# Editing a minibinder against glutathione S-transferase omega-1

The target was the C-terminal domain of human glutathione S-transferase omega-1.

Target sequence: DPYEKACQKMILELFSKVPSLVGSFIRSQNKEDYAGLKEEFRKEFTKLEEVLTNKKTTFFGGNSISMIDYLIWPWFERLEAMKLNECVDHTPKLKLWMAAMKEDPTVSALLTSEKDWQGFLELYL

Starting minibinder: MSEEKKKKAREFILRKIKKWVKQIKAVPKDDPDYYEKREALIYVAERYLEIYEFFFGEDPLEEFYKLL

Co-folded model of the target and the binder:
């Protein structure tokens, strides 16, 4: 379906800044000066919230989980690990989406353990 | 990134791959959704490997496919 493919491409373009923001946040070494980075996250998340609001669906591809949801999920998992949960306080549909993703059996089976998250940070930092 | 950290990153990634391969192979062959469940696990694991490539610069996909 060309319309669905165009929507998925638009979501990926809107999401394109999140990976570099995650990298910037991790490399900034701490810090209580994160307000600017948090605001950048909030701006990007507002764009994703608008997609869910306009589609009126639980997931980005519809009311069932799909490939586009799996594509972006691991970046959102890192958001929780970095304690940036407040960045979705203004985006309630996105917040609900994150909760729904964690209940999916595939996502749940592959969640990053605390040990593996600390190992990742030690290697990257 | 130092050569020592590159070696440790490759070891970390390989350990994750082996865990994921074990989980993928654990899907029962008589499950009515056997292929669909395995495809979903593989797809999500690939997304995590892309994150590790982004941060560590190592391309882990060939090793993942070899162990599947």
């Amino acid at each position: 379906d060309p319309y669905e493919k165009a929507c998925q491409k638009m979501i990926l373009e809107l999401f394109s800044k999140v990976p570099s923001l995650v990298g910037s946040f991790i490399r900034s070494q701490n810090k209580e000066d994160y307000a600017g980075l948090k605001e950048e996250f909030r701006k990007e998340f507002t764009k994703l919230e608008e997609v869910l609001t306009n589609k009126k669906t639980t997931f980005f591809g519809g009311n069932s989980i799909s490939m586009i949801d799996y594509l972006i999920w691991p970046w959102f998992e890192r958001l929780e690990a970095m304690k940036l949960n407040e960045c979705v306080d203004h985006t309630p549909k996105l917040k609900l989406w994150m909760a729904a993703m964690k209940e999916d059996p595939t996502v749940s089976a592959l969640l990053t353990s605390e040990k593996d998250w600390q190992g990742f940070l030690e290697l990257y930092l | 990134m130092s050569e020592e950290k590159k070696k440790k990153a490759r070891e970390f990634i390989l350990r994750k791959i082996k865990k994921w391969v074990k989980q993928i192979k654990a899907v029962p062959k008589d499950d009515p959704d056997y292929y669909e469940k395995r495809e979903a696990l593989i797809y999500v694991a690939e997304r995590y490997l892309e994150i590790y490539e982004f941060f560590f610069g190592e391309d882990p996909l060939e090793e993942f496919y070899k162990l599947l």

All structures and changes in binding described here came from computation, not from experiment.

## Step 1: F54V and F55M

These edits replaced neighbouring aromatics on the binder's second helix. Phe54 lay against target Pro19 and Trp75, and Phe55 against target Val22, Gly23, Trp75, Phe120 and Tyr124.

Predicted affinity decreased sharply, so the starting design remained the incumbent, the best so far. The variant could not be placed reliably on the target. Losing both rings probably left this hydrophobic patch poorly filled, though neither edit could be blamed alone.

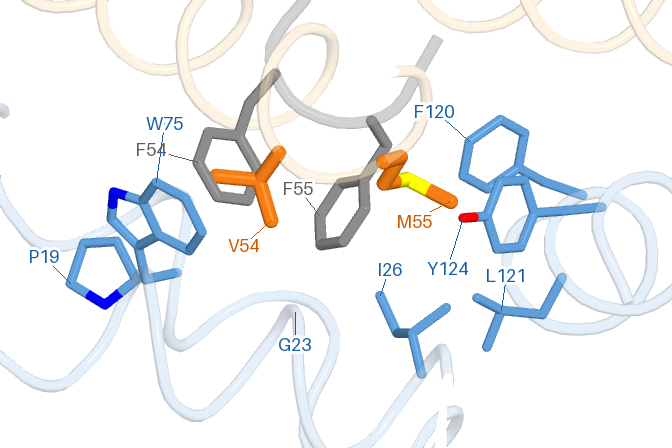
F54V and F55M, with old side chains in gray, new ones in orange, and target residues including Pro19, Trp75 and Phe120 in blue. The close-ups each come from a single predicted structure, whose polar contacts are dashed; the text counts only contacts that most of the models share.

## Step 2: F12M, K16F and V44W

Binder Phe12 touched target Asp116, Gly119, Phe120 and Leu123, Lys16 formed a salt bridge with target Asp116, and Val44 sat among target Tyr70, Thr106 and Leu110.

The predicted effect was strongly negative, and the edits were dropped. No trustworthy binding mode emerged. Tryptophan may have been too bulky for the valine's site, but the lost ring or salt bridge could also have mattered.

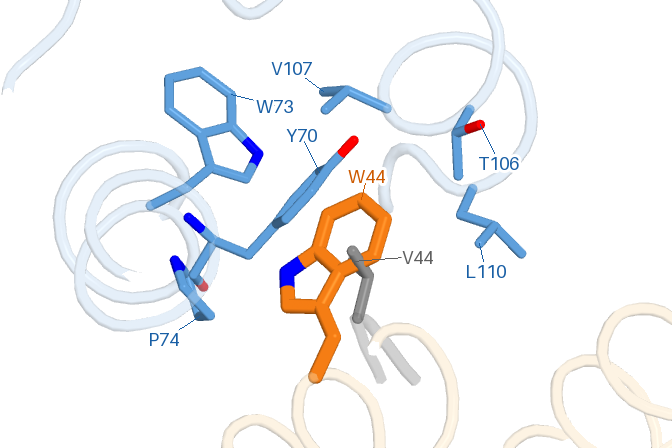
V44W beside target Tyr70, Trp73, Pro74, Thr106, Val107 and Leu110.

## Step 3: K5R and F56L

Binder Lys5 only grazed target Glu122, Leu123 and Leu125, whereas Phe56 rested on target Phe120, Leu123 and Tyr124.

The modelled interaction got much weaker, and the incumbent stayed. Arg5 hydrogen-bonded to the backbone of target Leu123, Tyr124 and Leu125, but Leu56 held no lasting contact, and binder Arg15 lost its salt bridge to target Asp116. The new bonds may not have repaid those losses, although the two edits could not be separated.

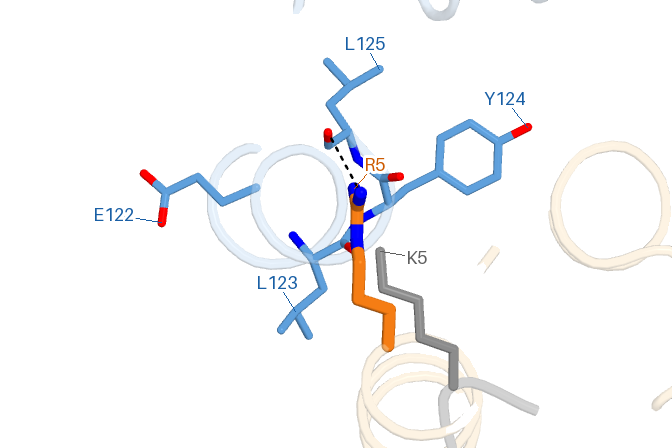
K5R with target Glu122, Leu123, Tyr124 and Leu125.

## Step 4: A40L

Binder Ala40, on the second helix, touched target Thr106.

With leucine there, predicted affinity was essentially unchanged, and the edit was not kept. Leu40 also reached target Met67 and Tyr70, but contacts on the binder's first helix were reshuffled, and Arg15 lost its salt bridge. The site seemed to have room for a larger group without rewarding it.

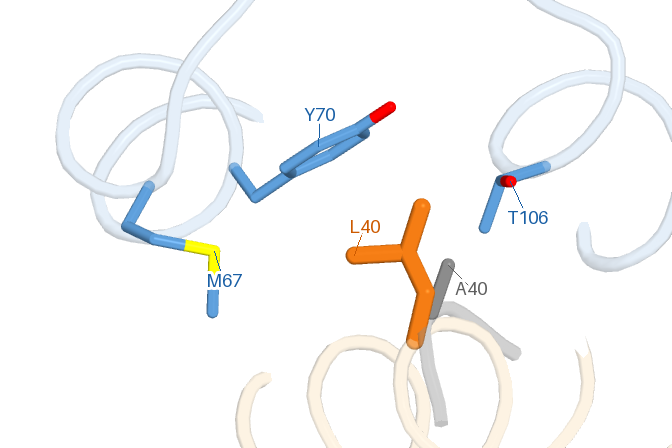
A40L with target Met67, Tyr70 and Thr106.

## Step 5: F55L

This edit changed only binder Phe55, whose ring lay among target Val22, Gly23, Trp75, Phe120 and Tyr124.

It was predicted to destabilize the complex severely and was discarded. There was no dependable arrangement from which to read new contacts. In this design, leucine probably could not replace a broad ring among the target's aromatics.

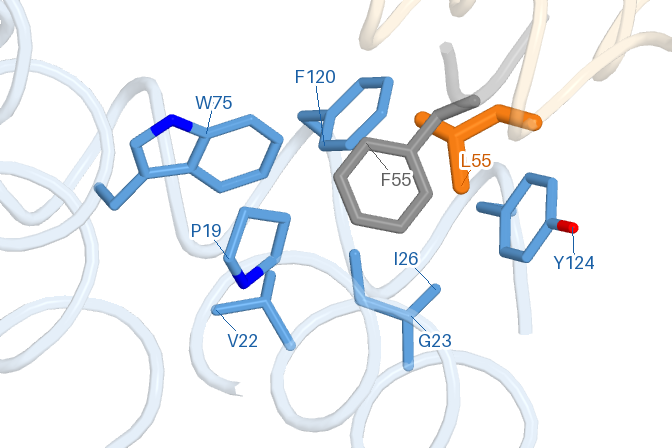
F55L amid target residues including Val22, Trp75, Phe120 and Tyr124.

## Step 6: K5E

The charge was reversed at binder Lys5, a first-helix residue that lightly brushed target Glu122, Leu123 and Leu125.

A large decrease in predicted affinity left the incumbent in place. The binder's position became uncertain. Repulsion from target Glu122 was conceivable, but the lysine's faint contacts did not explain so large a loss.

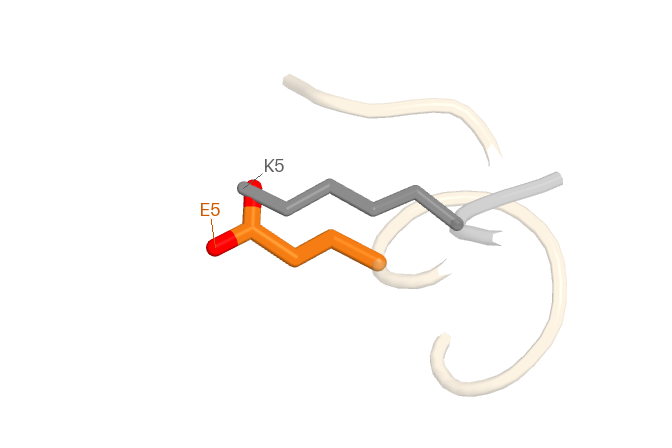
K5E, with the old binder laid onto the new pose and no target residue near enough to draw.

## Step 7: K16H, A40T and Y43W

Binder Lys16 paired with target Asp116, Ala40 touched target Thr106, and Tyr43 leaned on target Met67 and Tyr70.

The predicted effect was negative, and none of the edits was retained. His16 hydrogen-bonded to target Asp116, while Thr40 added target Tyr70 to its contacts and Trp43 added target Leu71. Elsewhere, binder Gln23 lost a hydrogen bond to the backbone of target Ala109. Giving up that bond and the salt bridge may have outweighed the extra packing.

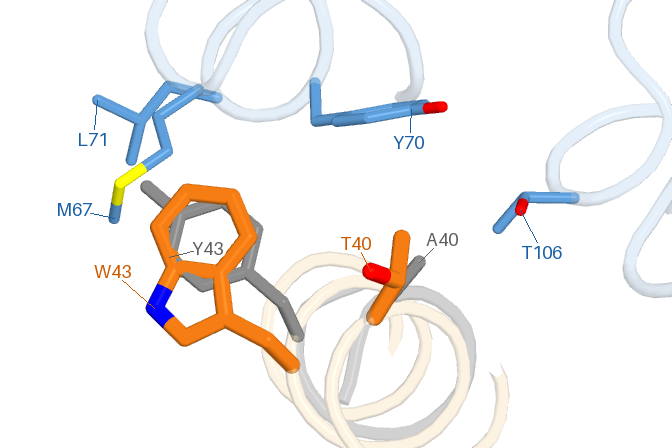
Y43W and A40T with target Met67, Tyr70, Leu71 and Thr106.

## Step 8: Y43T, Y48S and F54L

Three aromatics on the binder's second helix were made smaller. Tyr43 touched target Met67 and Tyr70, Tyr48 lay on target Pro74 and hydrogen-bonded to Glu77, and Phe54 met target Pro19 and Trp75.

The modelled interaction got stronger, and this design became the incumbent. Thr43 contacted target Met67, Tyr70 and Leu71, Ser48 hydrogen-bonded to target Arg78, and Leu54 settled against target Val22, Ile26 and Trp75. On the binder's first helix, Trp20 gained a bond to the backbone of target Leu110, while Arg15 lost its salt bridge. Smaller side chains may have let the helices seat differently, but the credit belonged to the edits as a set.

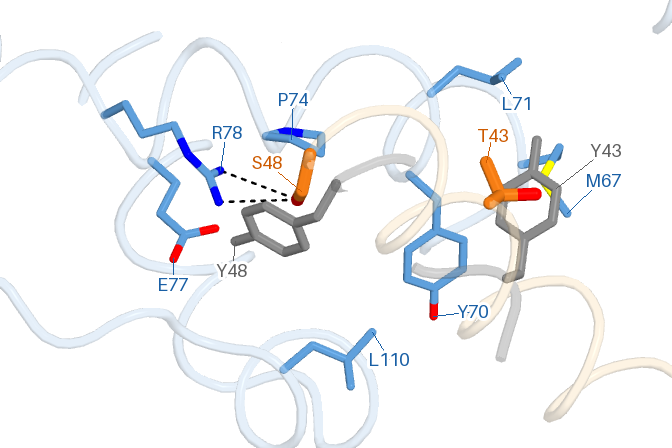
Y48S and Y43T with target residues including Met67, Tyr70, Glu77 and Arg78.

## Step 9: K8I, Y52E and F55L

In the new incumbent, binder Lys8 touched target Leu123. Tyr52 hydrogen-bonded to target Arg78 and Thr112 and lay against Trp117 and Phe120. Binder Phe55 now met target Ile26, Trp117, Phe120, Leu121 and Tyr124.

The predicted effect was roughly neutral, so the incumbent stood. Ile8 still touched Leu123, Glu52 formed a salt bridge with Arg78, and Leu55 contacted target Val22 and Ile26. F55L had been very costly alone in step 5. The new salt bridge may have compensated here, or the altered interface may have depended less on that ring.

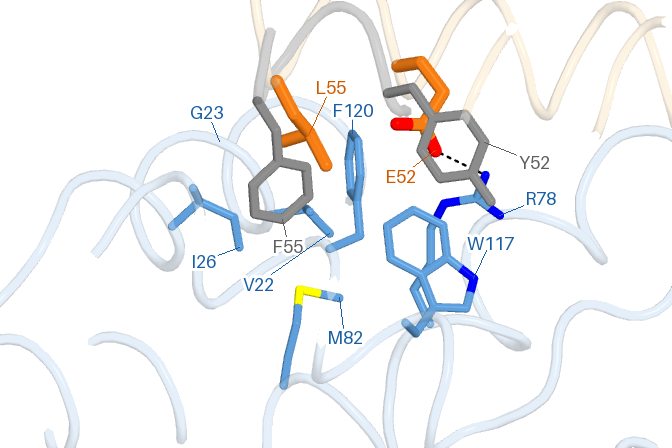
F55L and Y52E with target residues including Val22, Ile26, Arg78 and Trp117.

## Step 10: K8E

Binder Lys8, resting on target Leu123 from the first helix, became glutamate.

Predicted affinity decreased, and the edit was rejected. Glu8 kept the Leu123 contact, but binder Trp20 lost its bond to the target backbone. Since isoleucine had been tolerated within step 9, the added negative charge seemed a likelier cause than the loss of lysine.

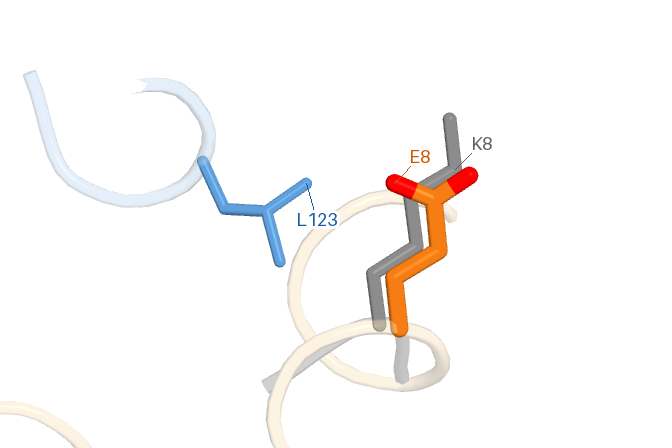
K8E next to target Leu123.

## Step 11: K16E and K19R

Both edits fell on the binder's first helix, where Lys16 now lay against target Thr112 and Lys19 scarcely reached target Leu111.

The pair was predicted to stabilize the complex and was carried forward. Glu16 hydrogen-bonded to Thr112, and Arg19 to the backbone of target Leu110 and Leu111. Arginine's long side chain can donate to several carbonyls, and glutamate readily accepts hydrogen bonds, so together they probably anchored this target loop. Neither was tested alone.

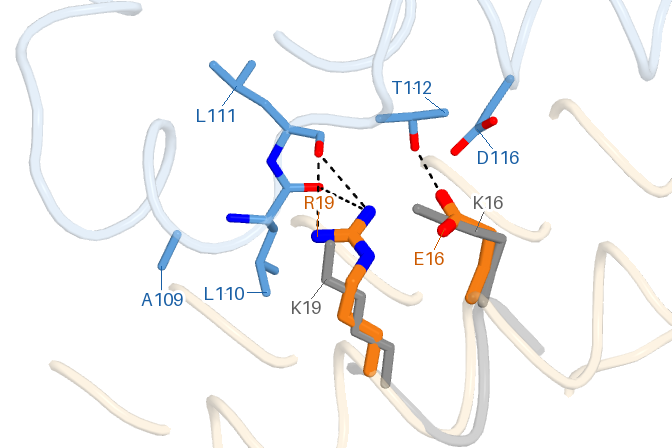
K19R and K16E with target Ala109, Leu110, Leu111, Thr112 and Asp116.

## Step 12: W20G, Q23V and T43F

Binder Trp20 covered target Leu110 and bonded to its backbone, Gln23 touched target Ala109 and Leu110, and Thr43 met target Met67, Tyr70 and Leu71.

The modelled interaction stayed about as strong, and the edits were not adopted. Gly20 nearly lost touch with Leu110, while Val23 and Phe43 kept their predecessors' partners. Binder Arg19 gained a bond to target Thr112, and Ser48 lost its bond to target Arg78. Either the tryptophan contributed little or the other changes offset its removal.

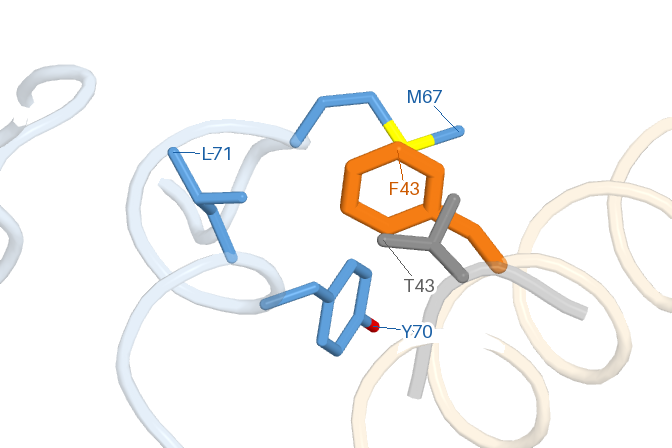
T43F with target Met67, Tyr70 and Leu71.

## Step 13: W20F

Binder Trp20, with its packing and backbone hydrogen bond at target Leu110, was next edited alone.

Predicted affinity increased slightly, making this the incumbent. Phe20 still lay on Leu110 but could not donate the hydrogen bond. Binder Arg19 gained a bond to target Thr112, and Phe56 reached target Tyr124. The indole's bond appeared dispensable, and a smaller residue may have helped Arg19 approach the loop, as glycine might have in step 12.

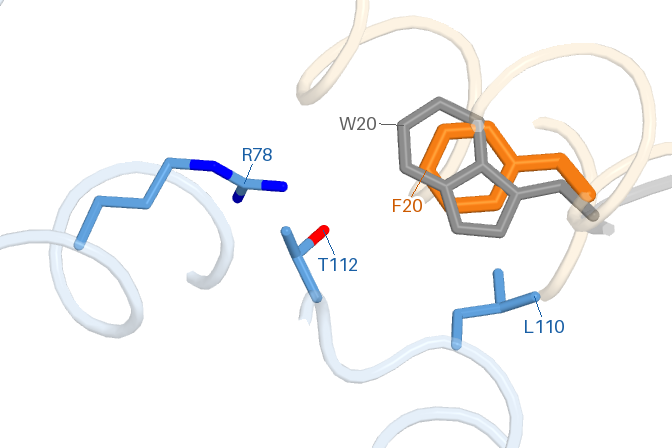
W20F with target Arg78, Leu110 and Thr112.

## Step 14: K5N

By this point binder Lys5 rested against target Leu123.

Asparagine made no appreciable difference to predicted affinity, so lysine stayed. Asn5 held the same contact, suggesting that this incumbent needed no positive charge there. The loss with K5E may therefore have been specific to an acidic residue or to the starting design.

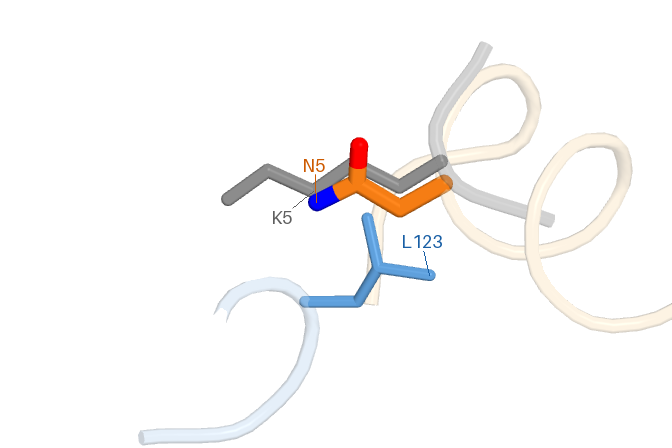
K5N next to target Leu123.

## Step 15: I51T

Binder Ile51, on the second helix, nestled against target Pro74, Trp75 and Arg78.

The modelled interaction got weaker, and isoleucine was retained. Thr51 still touched Pro74 and Trp75 and hydrogen-bonded to Arg78, but binder Ser48 lost its own bond to that arginine. Binder Glu16 also came close to the like-charged target Asp116. The edit probably sacrificed hydrophobic bulk while merely trading one hydrogen bond for another.

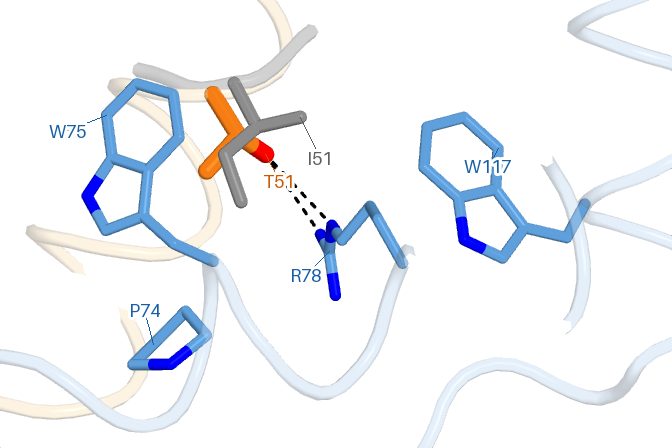
I51T with target Pro74, Trp75, Arg78 and Trp117.

## Step 16: R47G

This edit removed the side chain of binder Arg47, which stretched from the second helix across target Leu71 and Pro74.

The predicted effect was slightly positive, and the edit was kept. Gly47 only skimmed Pro74, and no new contact explained the gain. Removing a bulky charged group from a nonpolar surface may have helped, despite glycine's usual cost to a helix.

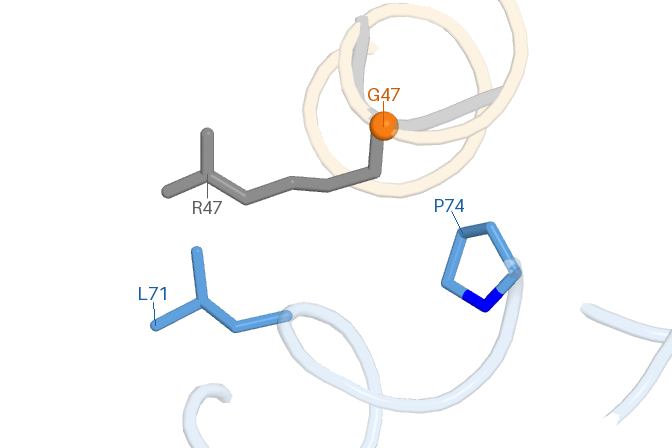
R47G with target Leu71 and Pro74.

## The design with K16E, K19R, W20F, Y43T, R47G, Y48S and F54L

The incumbent after step 16 was the best design overall. Its predicted affinity was far higher than that of the starting design, and its interface was modelled with confidence.

Final sequence: MSEEKKKKAREFILREIKRFVKQIKAVPKDDPDYYEKREALITVAEGSLEIYELFFGEDPLEEFYKLL

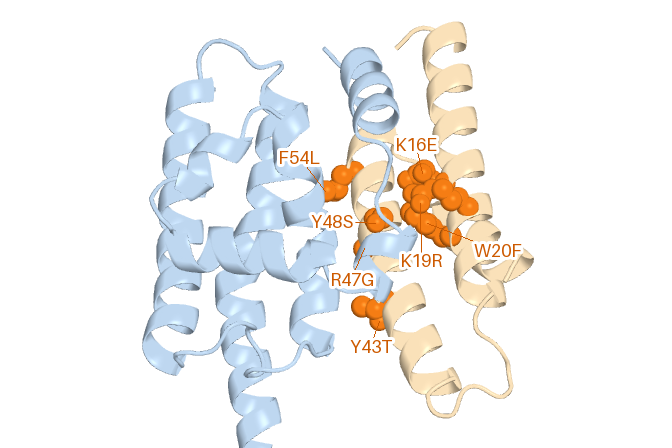
The whole final complex, with the target in pale blue, the binder in pale orange, and side chains that differ from the start as orange spheres.

## What the predictions favored

The predictions favored a hydrophobic core on the binder's second helix: Phe55 against target Ile26, Trp117, Phe120 and Tyr124, Ile51 and Leu54 against target Trp75, and Leu41 and Val44 against target Leu110. From the first helix, Phe12 joined target Trp117 and Phe120, and Phe20 covered Leu110.

Around that core they favored hydrogen-bonding side chains: binder Ser48 and Tyr52 for target Arg78, and Glu16 and Arg19 for the target stretch from Leu110 to Thr112. Small residues suited binder positions 47 and 48, while positions 40 and 43 accepted more bulk without evident benefit.

They argued against a polar residue at binder position 51, glutamate at 8 and, at least in the starting design, glutamate at 5 or shrinking Phe55 on its own. Tryptophan at 44 and leucine at 56 were also suspect, though each was tried only alongside other edits.